# Exploring a nanobody interface on peptide deformylase

The target, peptide deformylase: MSIQKVIRMGHPLLRQTAQTLTKEEILAESTQKLVQDMLDTMEEEQGIGIAAPQIGVSKQVALIGIPEESARYPQTESSPLIVVINPVITVLDETQQGFWEGCLSVPGLRGFVQRPRKVQIDYLDLNAQAQTIIAEDFLATVFQHELDHLFGKLYVDRITDLSKLSYMEEFVQFWAENPEAYKND

The starting nanobody: EVQLVESGGGLVQPGGSLRLSCAASGFTFSSSIMSWVRQAPGKGLEWIGRIYGIGLTRYNPSLKSLVTISRDNSKNTLYLQMNSLRAEDTATYYCAKEEIILDPEGRRLFEPKYWGQGTTVTVSS

This is the structural model for those sequences.
């Protein structure tokens, strides 16, 4: 069992730009162990993504757990896990979209965040091979959220209307099904 | 059509070892999440562990030292290696294909949606 402690907002490591990995580092046993520790932690916390800084490791490694439903993710085969190393993100469509986001490092809260609706992610996989994915809609938000961690950003930094920051219980009760919760001001 | 067929069960003495296989067809095996689940006589289902397409594994903590899950993506085959078997490991062992679903709070859950018929392991002296 290699579940790691998730560090919380306020921990200084969450505000650092994480280090890139060389090809030799990506292929090393230590990176294999890091990715396993991240997966164990993500599963225990029931998260859809996790970044290495969230378990106290300042390296540019993230995991994205894509749901089996692939109709909303063009050109994405049904792959329940993507390992993302040294990513570069490019905005392809600046049109804003909004989702209520939550974070393992900001426990018990949800906040409404607007982000570009379409992005390209260039990254290295666990074999240090270059990969590209174009993400839009919900998947675009998931990638942007997780990759923010690698550069010292949390979703709370991107909330523009703080009246749309809520505890989880109140979010479920009052906002999750409320159309006003998803409107821009 | 998803099909999962387990094999390799049988009678084994306490302390022995056994390797179960699961032949998979009808889906892209190499990218799937596969799992083993067992059911002892008169008991509920007990999750053993899962394996991702890239080979990363998760185990039931109570069974971690006794089992190893592996896969051969070129043969569309899932494996369960069991060692140091005990009488309480007597069960029907199932291969399953899991799917990820999201609950209303956005939490990631696993659903063993497609199952084989199972293979029976009896540990008895």
């Amino acid at each position: 069992m290699s579940i790691q402690k998730v560090i919380r907002m306020g921990h200084p490591l969450l505000r650092q730009t994480a280090q890139t990995l060389t090809k030799e580092e990506i292929l090393a046993e230590s990176t294999q162990k890091l990715v396993q520790d991240m997966l164990d932690t993500m599963e225990e916390e029931q998260g859809i993504g996790i970044a290495a800084p969230q378990i106290g490791v300042s390296k540019q490694v993230a995991l994205i757990g894509i749901p089996e439903e692939s109709a909303r993710y063009p050109q994405t085969e049904s792959s329940p896990l993507i390992v993302v190393i040294n990513p570069v993100i490019t905005v392809l469509d600046e049109t804003q979209q909004g989702f209520w986001e939550g974070c393992l490092s900001v426990p018990g809260l949800r906040g409404f965040v607007q982000r570009p609706r379409k992005v390209q992610i260039d990254y290295l996989d666990l074999n240090a091979q270059a990969q590209t994915i174009i993400a839009e809609d919900f998947l675009a938000t998931v990638f942007q959220h997780e990759l923010d961690h690698l550069f010292g950003k949390l979703y709370v930094d991107r909330i523009t209307d703080l009246s749309k920051l809520s505890y989880m219980e109140e979010f479920v009760q009052f906002w999750a099904e409320n159309p006003e919760a998803y409107k821009n001001d | 059509e998803v099909q999962l067929v387990e094999s390799g069960g049988g009678l084994v003495q306490p302390g022995g070892s056994l390797r179960l296989s699961c032949a998979a067809s009808g889906f892209t095996f190499s990218s799937s999440i596969m799992s083993w689940v067992r059911q002892a006589p008169g008991k509920g289902l007990e999750w053993i562990g899962r394996i991702y397409g890239i080979g990363l594994t998760r185990y039931n903590p109570s069974l971690k030292s006794l089992v190893t899950i592996s896969r051969d993506n070129s043969k569309n085959t899932l494996y369960l290696q069991m060692n140091s078997l005990r009488a309480e490991d007597t069960a029907t062992y199932y291969c399953a294909k899991e799917e990820i679903i999201l609950d209303p709070e956005g939490r990631r859950l696993f659903e063993p949606k497609y199952w084989g018929q199972g293979t029976t392991v009896t540990v008895s002296s």

The site combined a target helix, bearing hydrophobic L39 and acidic D40 and E43, with loops around Q46, P67 and P80. The nanobody approached mainly through its CDR2 and CDR3 loops. Numbering is sequential along each chain, not an antibody scheme.

All structures and binding outcomes here were predicted, not measured. Each design mutated the working design, meaning the best so far, initially the starting nanobody.

## Design 1: R to K at position 58, E to W at 105

Binder R58 formed salt bridges with target D40 and E43, while binder E105 touched target M168 and made a backbone hydrogen bond to target R110. Relative to the working design, the pair seemed to disfavor complex formation. No reliable pose emerged, but lysine may span two acids less readily than arginine.

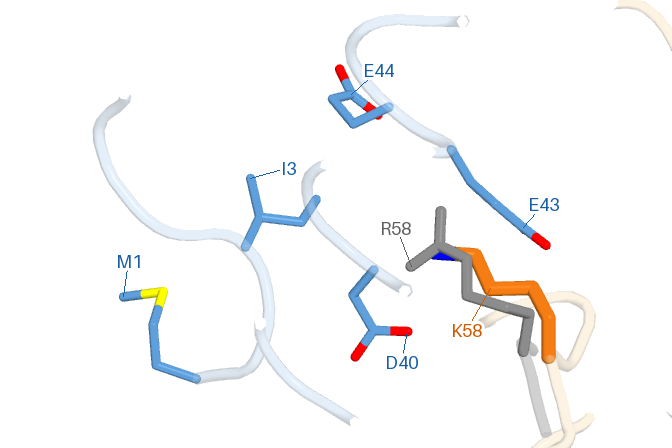
R to K at position 58 near target D40 and E43, with the old side chain gray, the new orange and target residues blue. The close-ups each come from a single predicted structure, whose polar contacts are dashed; the text counts only contacts that most of the models share.

## Design 2: R to Y at position 58, I to V at 100

Binder R58 paired with the helix acids, and I100 rested against target P67 and P80. Following these mutations, the nanobody was predicted to bind less tightly. Its placement was uncertain; lost charge or reduced hydrophobic bulk could be responsible.

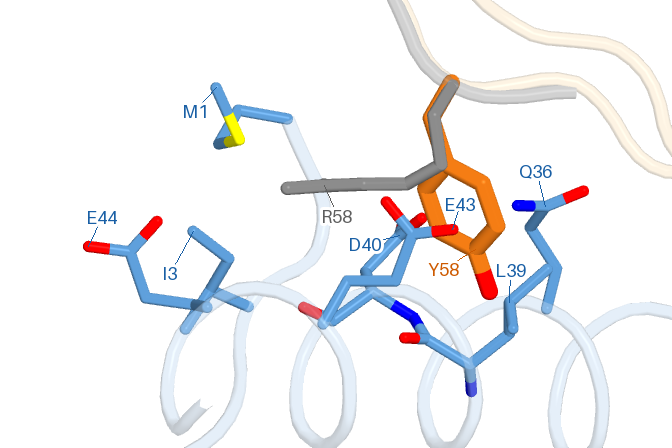
R to Y at position 58, overlaid on the earlier pose, near target D40 and E43.

## Design 3: Y to R at position 52, E to D at 99

Binder Y52 lay against target L39, E43 and L81, hydrogen bonding to E43; binder E99 touched target E68. Together, the mutations were a predicted setback, with no dependable pose. Arginine might complement the acid, but probably suited the leucines less than a ring did.

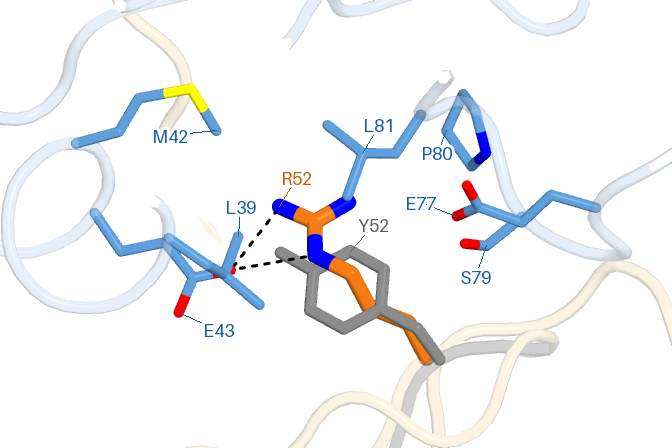
Y to R at position 52 near target L39, E43 and L81.

## Design 4: R to Y at position 58, R to I at 107

These arginines met the target's helix acids and Q46, respectively. Replacing them likely disfavored complex formation. The geometry was unresolved, though losing two positive charges plausibly hurt at an acidic site.

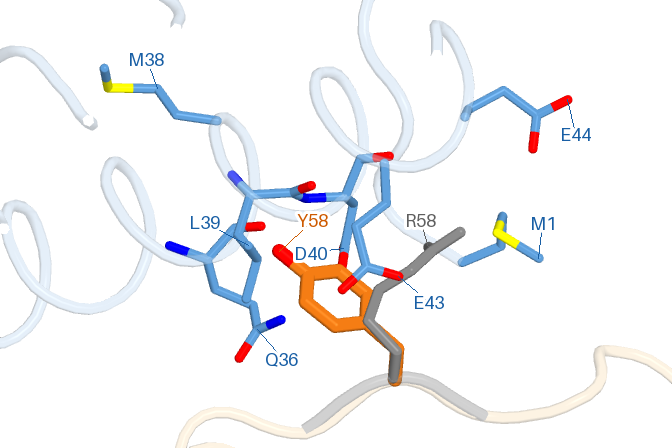
R to Y at position 58, overlaid on the earlier pose, near target L39, D40 and E43.

## Design 5: Y to V at position 52, R to M at 108, F to R at 110

Binder Y52 and F110 both contacted target E43, while binder R108 lay along target Q46, G47 and I48. The trio seemed to disfavor binding and gave no trustworthy pose. Removing two aromatic rings may have outweighed anything methionine offered.

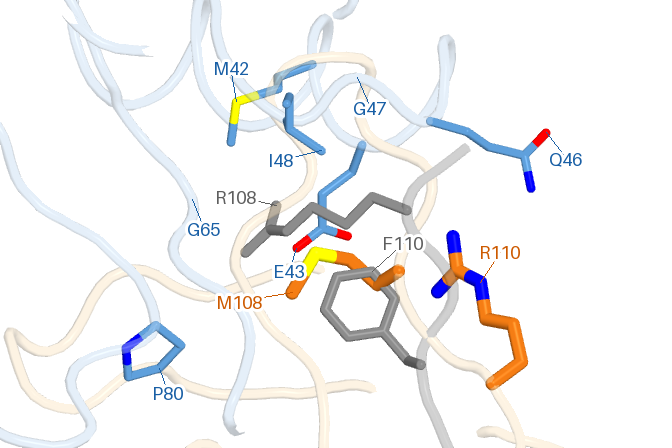
R to M at position 108 and F to R at 110, overlaid on the earlier pose, near target E43 and I48.

## Design 6: E to Y at position 98, L to Y at 102

Binder E98 grazed target E68, and binder L102 leaned on target P67. With both tyrosines, binding was expected to weaken. No clear pose formed; perhaps a ring fitted poorly in leucine's place.

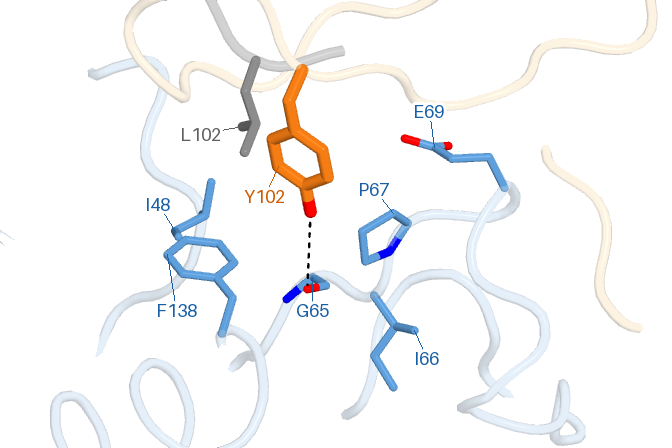
L to Y at position 102 near target I48, P67 and F138.

## Design 7: S to F at position 31, E to G at 98, L to Q at 102

Binder S31 brushed target S78 through P80, while E98 and L102 sat by the target's P67 loop. The combination was a computed setback, without a settled pose. Crowding, added flexibility or lost hydrophobic contact could each have contributed.

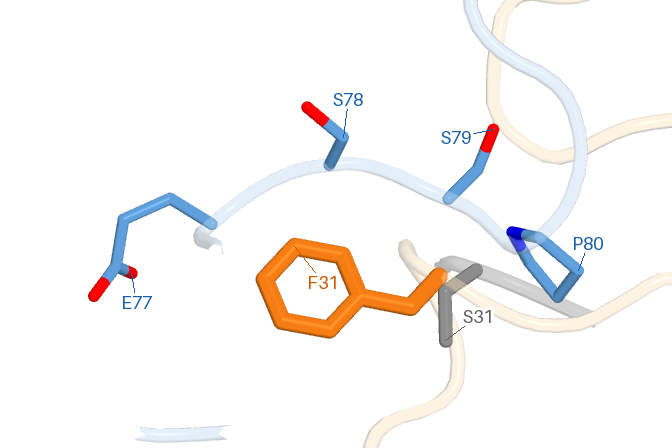
S to F at position 31 near target S78, S79 and P80.

## Design 8: R to K at position 50, Y to R at 52, R to Y at 58

All three original residues converged on target E43, through salt bridges or a hydrogen bond. The mutations likely disfavored complex formation. Docking was uncertain, but rearranging similar chemical groups apparently could not replace that network.

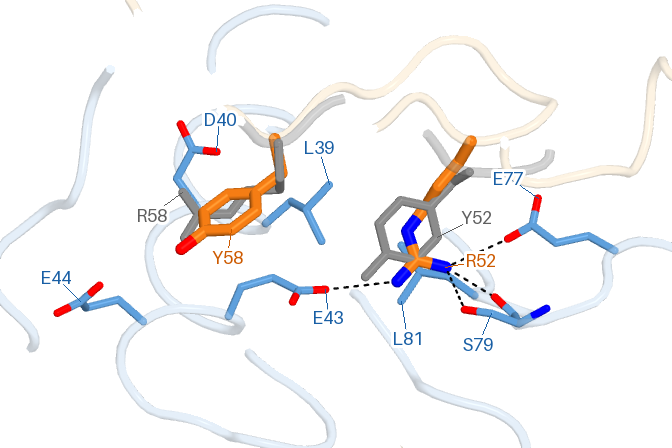
Y to R at position 52 and R to Y at 58 near target L39, D40 and E43.

## Design 9: L to T at position 56, R to K at 58

Binder L56 covered target L39, beside the acids held by binder R58. These substitutions seemed to disfavor association, leaving no convincing pose. Small, polar threonine may cover a leucine poorly, though lysine could also be to blame.

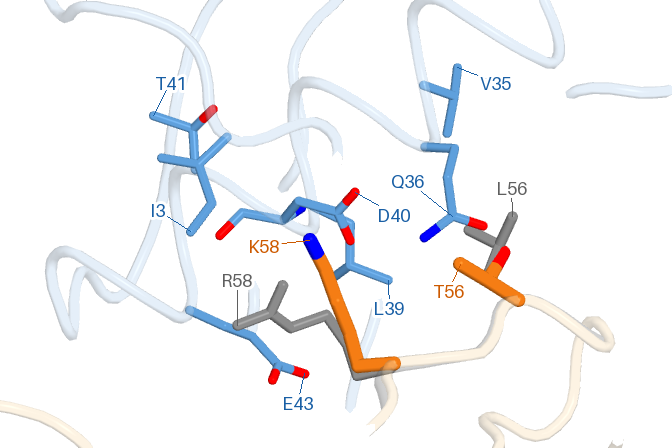
L to T at position 56 and R to K at 58, overlaid on the earlier pose, near target L39, D40 and E43.

## Design 10: Y to F at position 52, R to N at 108

Binder Y52 hydrogen bonded to target E43, and binder R108 to the target backbone at Q46 and P80. The mutant was predicted to bind less tightly and could not be placed reliably. The missing hydroxyl or asparagine's shorter reach might explain why.

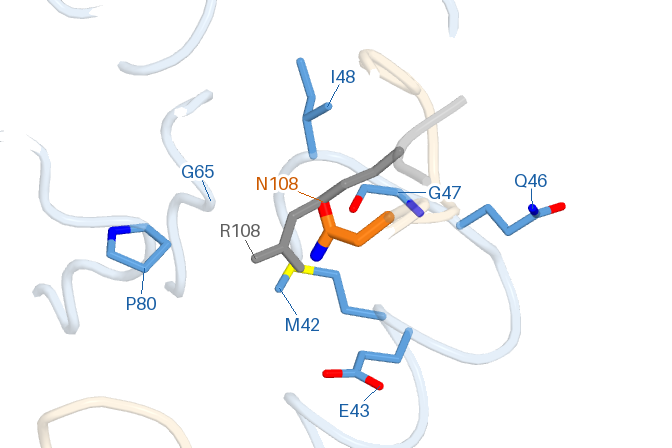
R to N at position 108, overlaid on the earlier pose, near target Q46, I48 and P80.

## Design 11: Y to L at position 59, R to N at 107, L to R at 109

Binder Y59 skimmed target M1; binder R107 rested on target Q46, which L109 only brushed. The mutations were a large predicted improvement, and this became the working design.

The replacements made much the same contacts, while binder L102 gained packing against target F138. CDR3 may have settled more favorably, but the local contacts did not explain so large a gain.

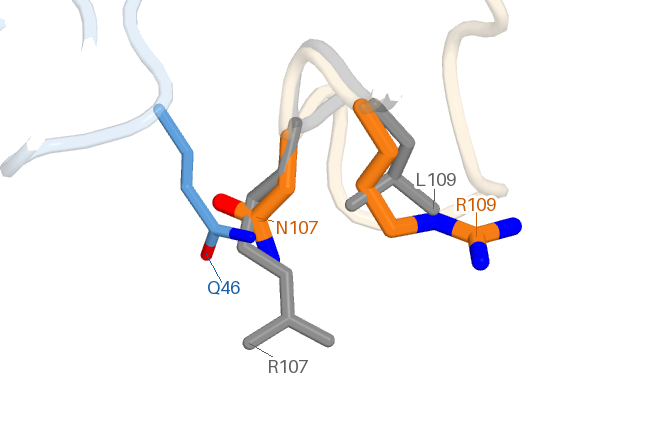
R to N at position 107 and L to R at 109 near target Q46.

## Design 12: R to T at position 50, L to N at 102, F to R at 110

Binder R50 and F110 engaged target E43, and binder L102 nestled among target I48, P67 and F138. Replacing them likely disfavored complex formation strongly. No credible pose remained, plausibly because a salt bridge and hydrophobic packing were sacrificed together.

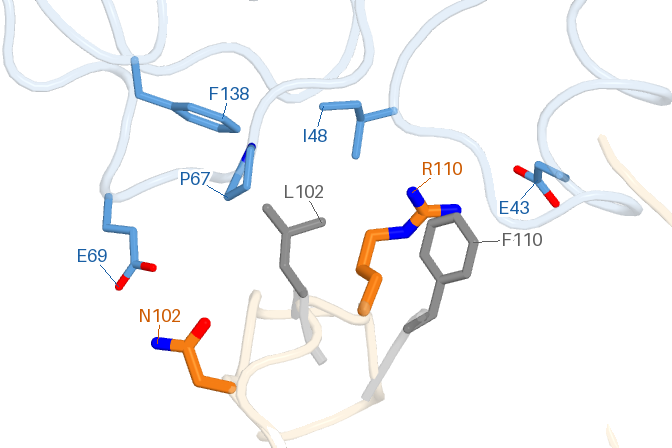
L to N at position 102 and F to R at 110, overlaid on the earlier pose, near target E43, P67 and F138.

## Design 13: I to V at position 54, E to P at 99, R to N at 108

Binder I54 grazed target L81, V83 and L126; binder E99 sat near like-charged target E68; binder R108 contacted target Q46 through I48 and G65. Relative to the working design, the changes seemed to disfavor binding.

The nanobody docked differently: its V54 met target F138, P99 met target F171 and A176, and N108 scarcely reached target E45. Proline's rigidity or the shortened side chain at 108 may have undermined the original fit.

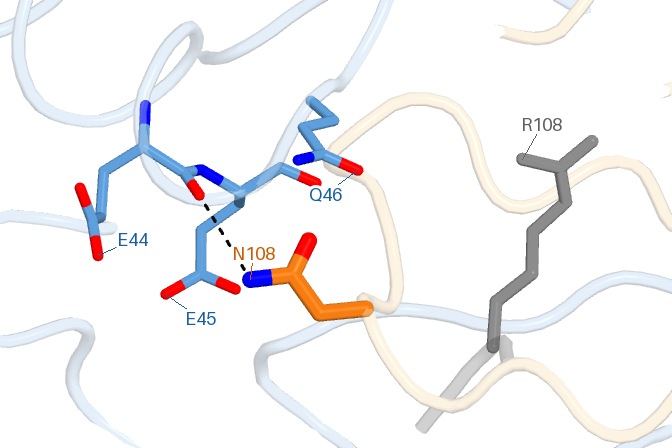
R to N at position 108 near target E44, E45 and Q46, with the old binder overlaid on the new pose.

## Design 14: L to Y at position 56, R to Q at 108, F to A at 110

Binder L56 and F110 touched target L39 and E43, respectively, and R108 followed the target's Q46 loop. After mutation, binding was expected to be far weaker. With no reliable structure, disrupted packing along the helix and loop was only a plausible explanation.

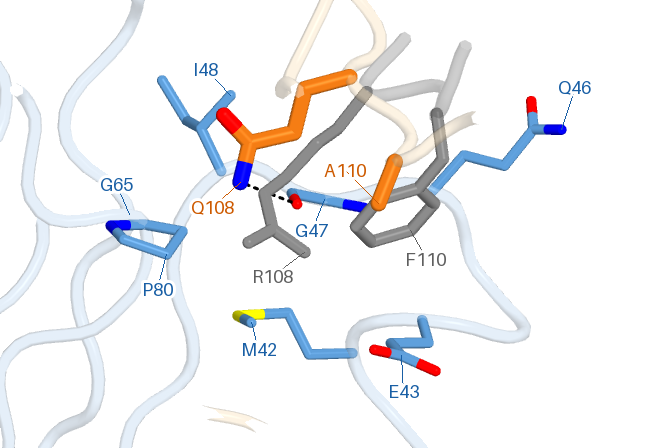
R to Q at position 108 and F to A at 110 near target E43, Q46 and I48.

## Design 15: N to R at position 107, R to M at 108

Binder N107 touched target Q46, while binder R108 hydrogen bonded to the target backbone at Q46 and G65. The pair was a predicted improvement and became the working design.

Restored R107 still touched target Q46. M108 kept the backbone bond to Q46, lost the bond to G65, and packed against target E43, Q46, G47 and I48. Binder I100 gained contact with target G65, and binder K113 formed a salt bridge with target E68. Flexible, nonpolar methionine may suit this surface, although it was never tested alone and had not rescued design 5.

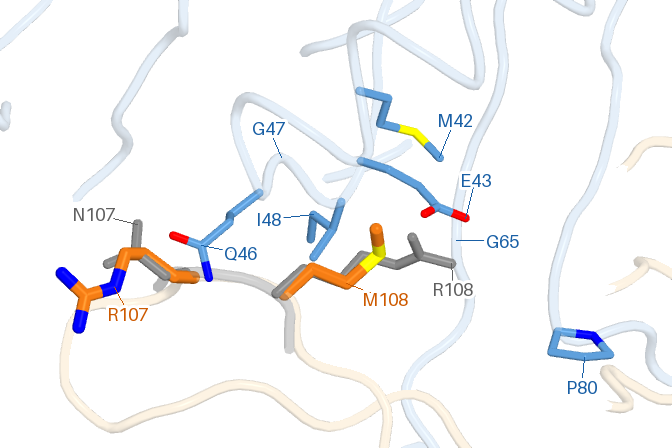
N to R at position 107 and R to M at 108 near target E43, Q46 and I48.

## Design 16: R to K at position 107, R to T at 109

Both arginines touched target Q46, R109 only lightly. The mutations likely disfavored complex formation by a wide margin. The replacements kept those contacts, but the pose shifted and binder K113 lost its salt bridge, suggesting an indirect effect on CDR3 positioning.

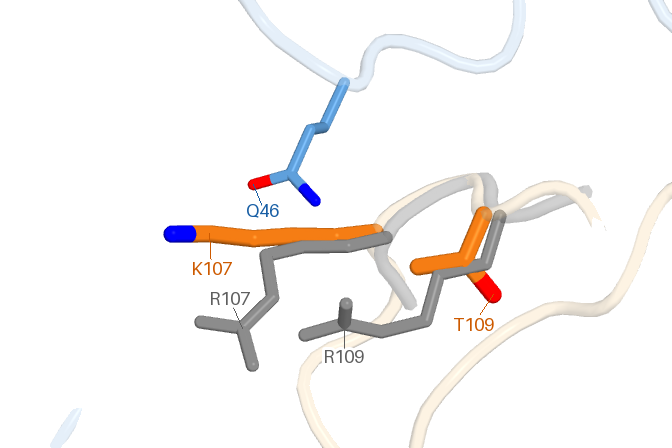
R to K at position 107 and R to T at 109 near target Q46.

## Design 17: R to Y at position 58, K to F at 113

Binder R58 bridged target D40 and E43, and binder K113 paired with target E68. The aromatic replacements seemed to disfavor binding strongly.

Y58 still touched both acids without salt bridges, and F113 found no steady partner. Binder Y52 and M108 also lost some packing. Lost charge pairing probably loosened the wider interface.

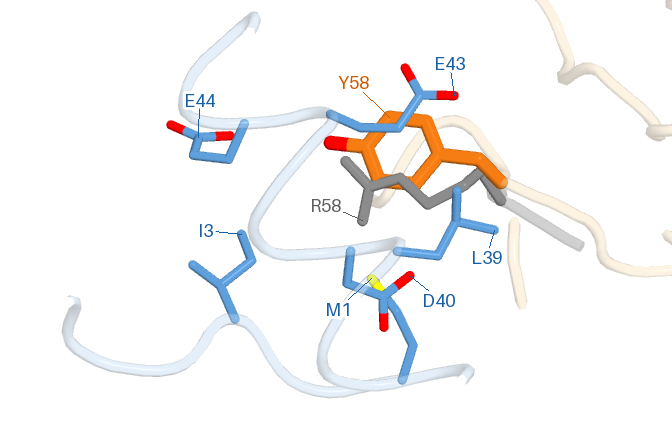
R to Y at position 58 near target D40 and E43.

## The final design and what the target favors

Design 15 was the best overall, predicted to bind far better than the start. It carried Y to L at position 59, R to M at 108 and L to R at 109.

Its sequence: EVQLVESGGGLVQPGGSLRLSCAASGFTFSSSIMSWVRQAPGKGLEWIGRIYGIGLTRLNPSLKSLVTISRDNSKNTLYLQMNSLRAEDTATYYCAKEEIILDPEGRMRFEPKYWGQGTTVTVSS

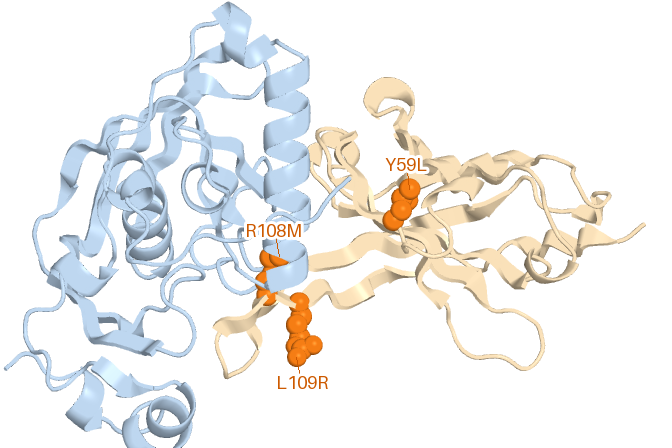
The final complex, with the target pale blue, the binder pale orange and side chains differing from the start as orange spheres.

The predictions favored positive charge facing the target's acids: binder R50 and R58 at the helix bearing D40 and E43, and binder K113 at target E68. They also favored binder Y52 for packing and hydrogen bonding, with hydrophobic L56 and F110 along the same helix.

In CDR3, the preferred model placed aliphatic I100 and L102 around target P67, and long, flexible M108 along target Q46 through I48, flanked by binder arginines at 107 and 109.

Combinations that replaced binder R58, stripped its aromatic contacts, made position 102 polar or put an amide side chain at 108 all fared worse and look best avoided. Because mutations always came in groups, these individual preferences remain inferences.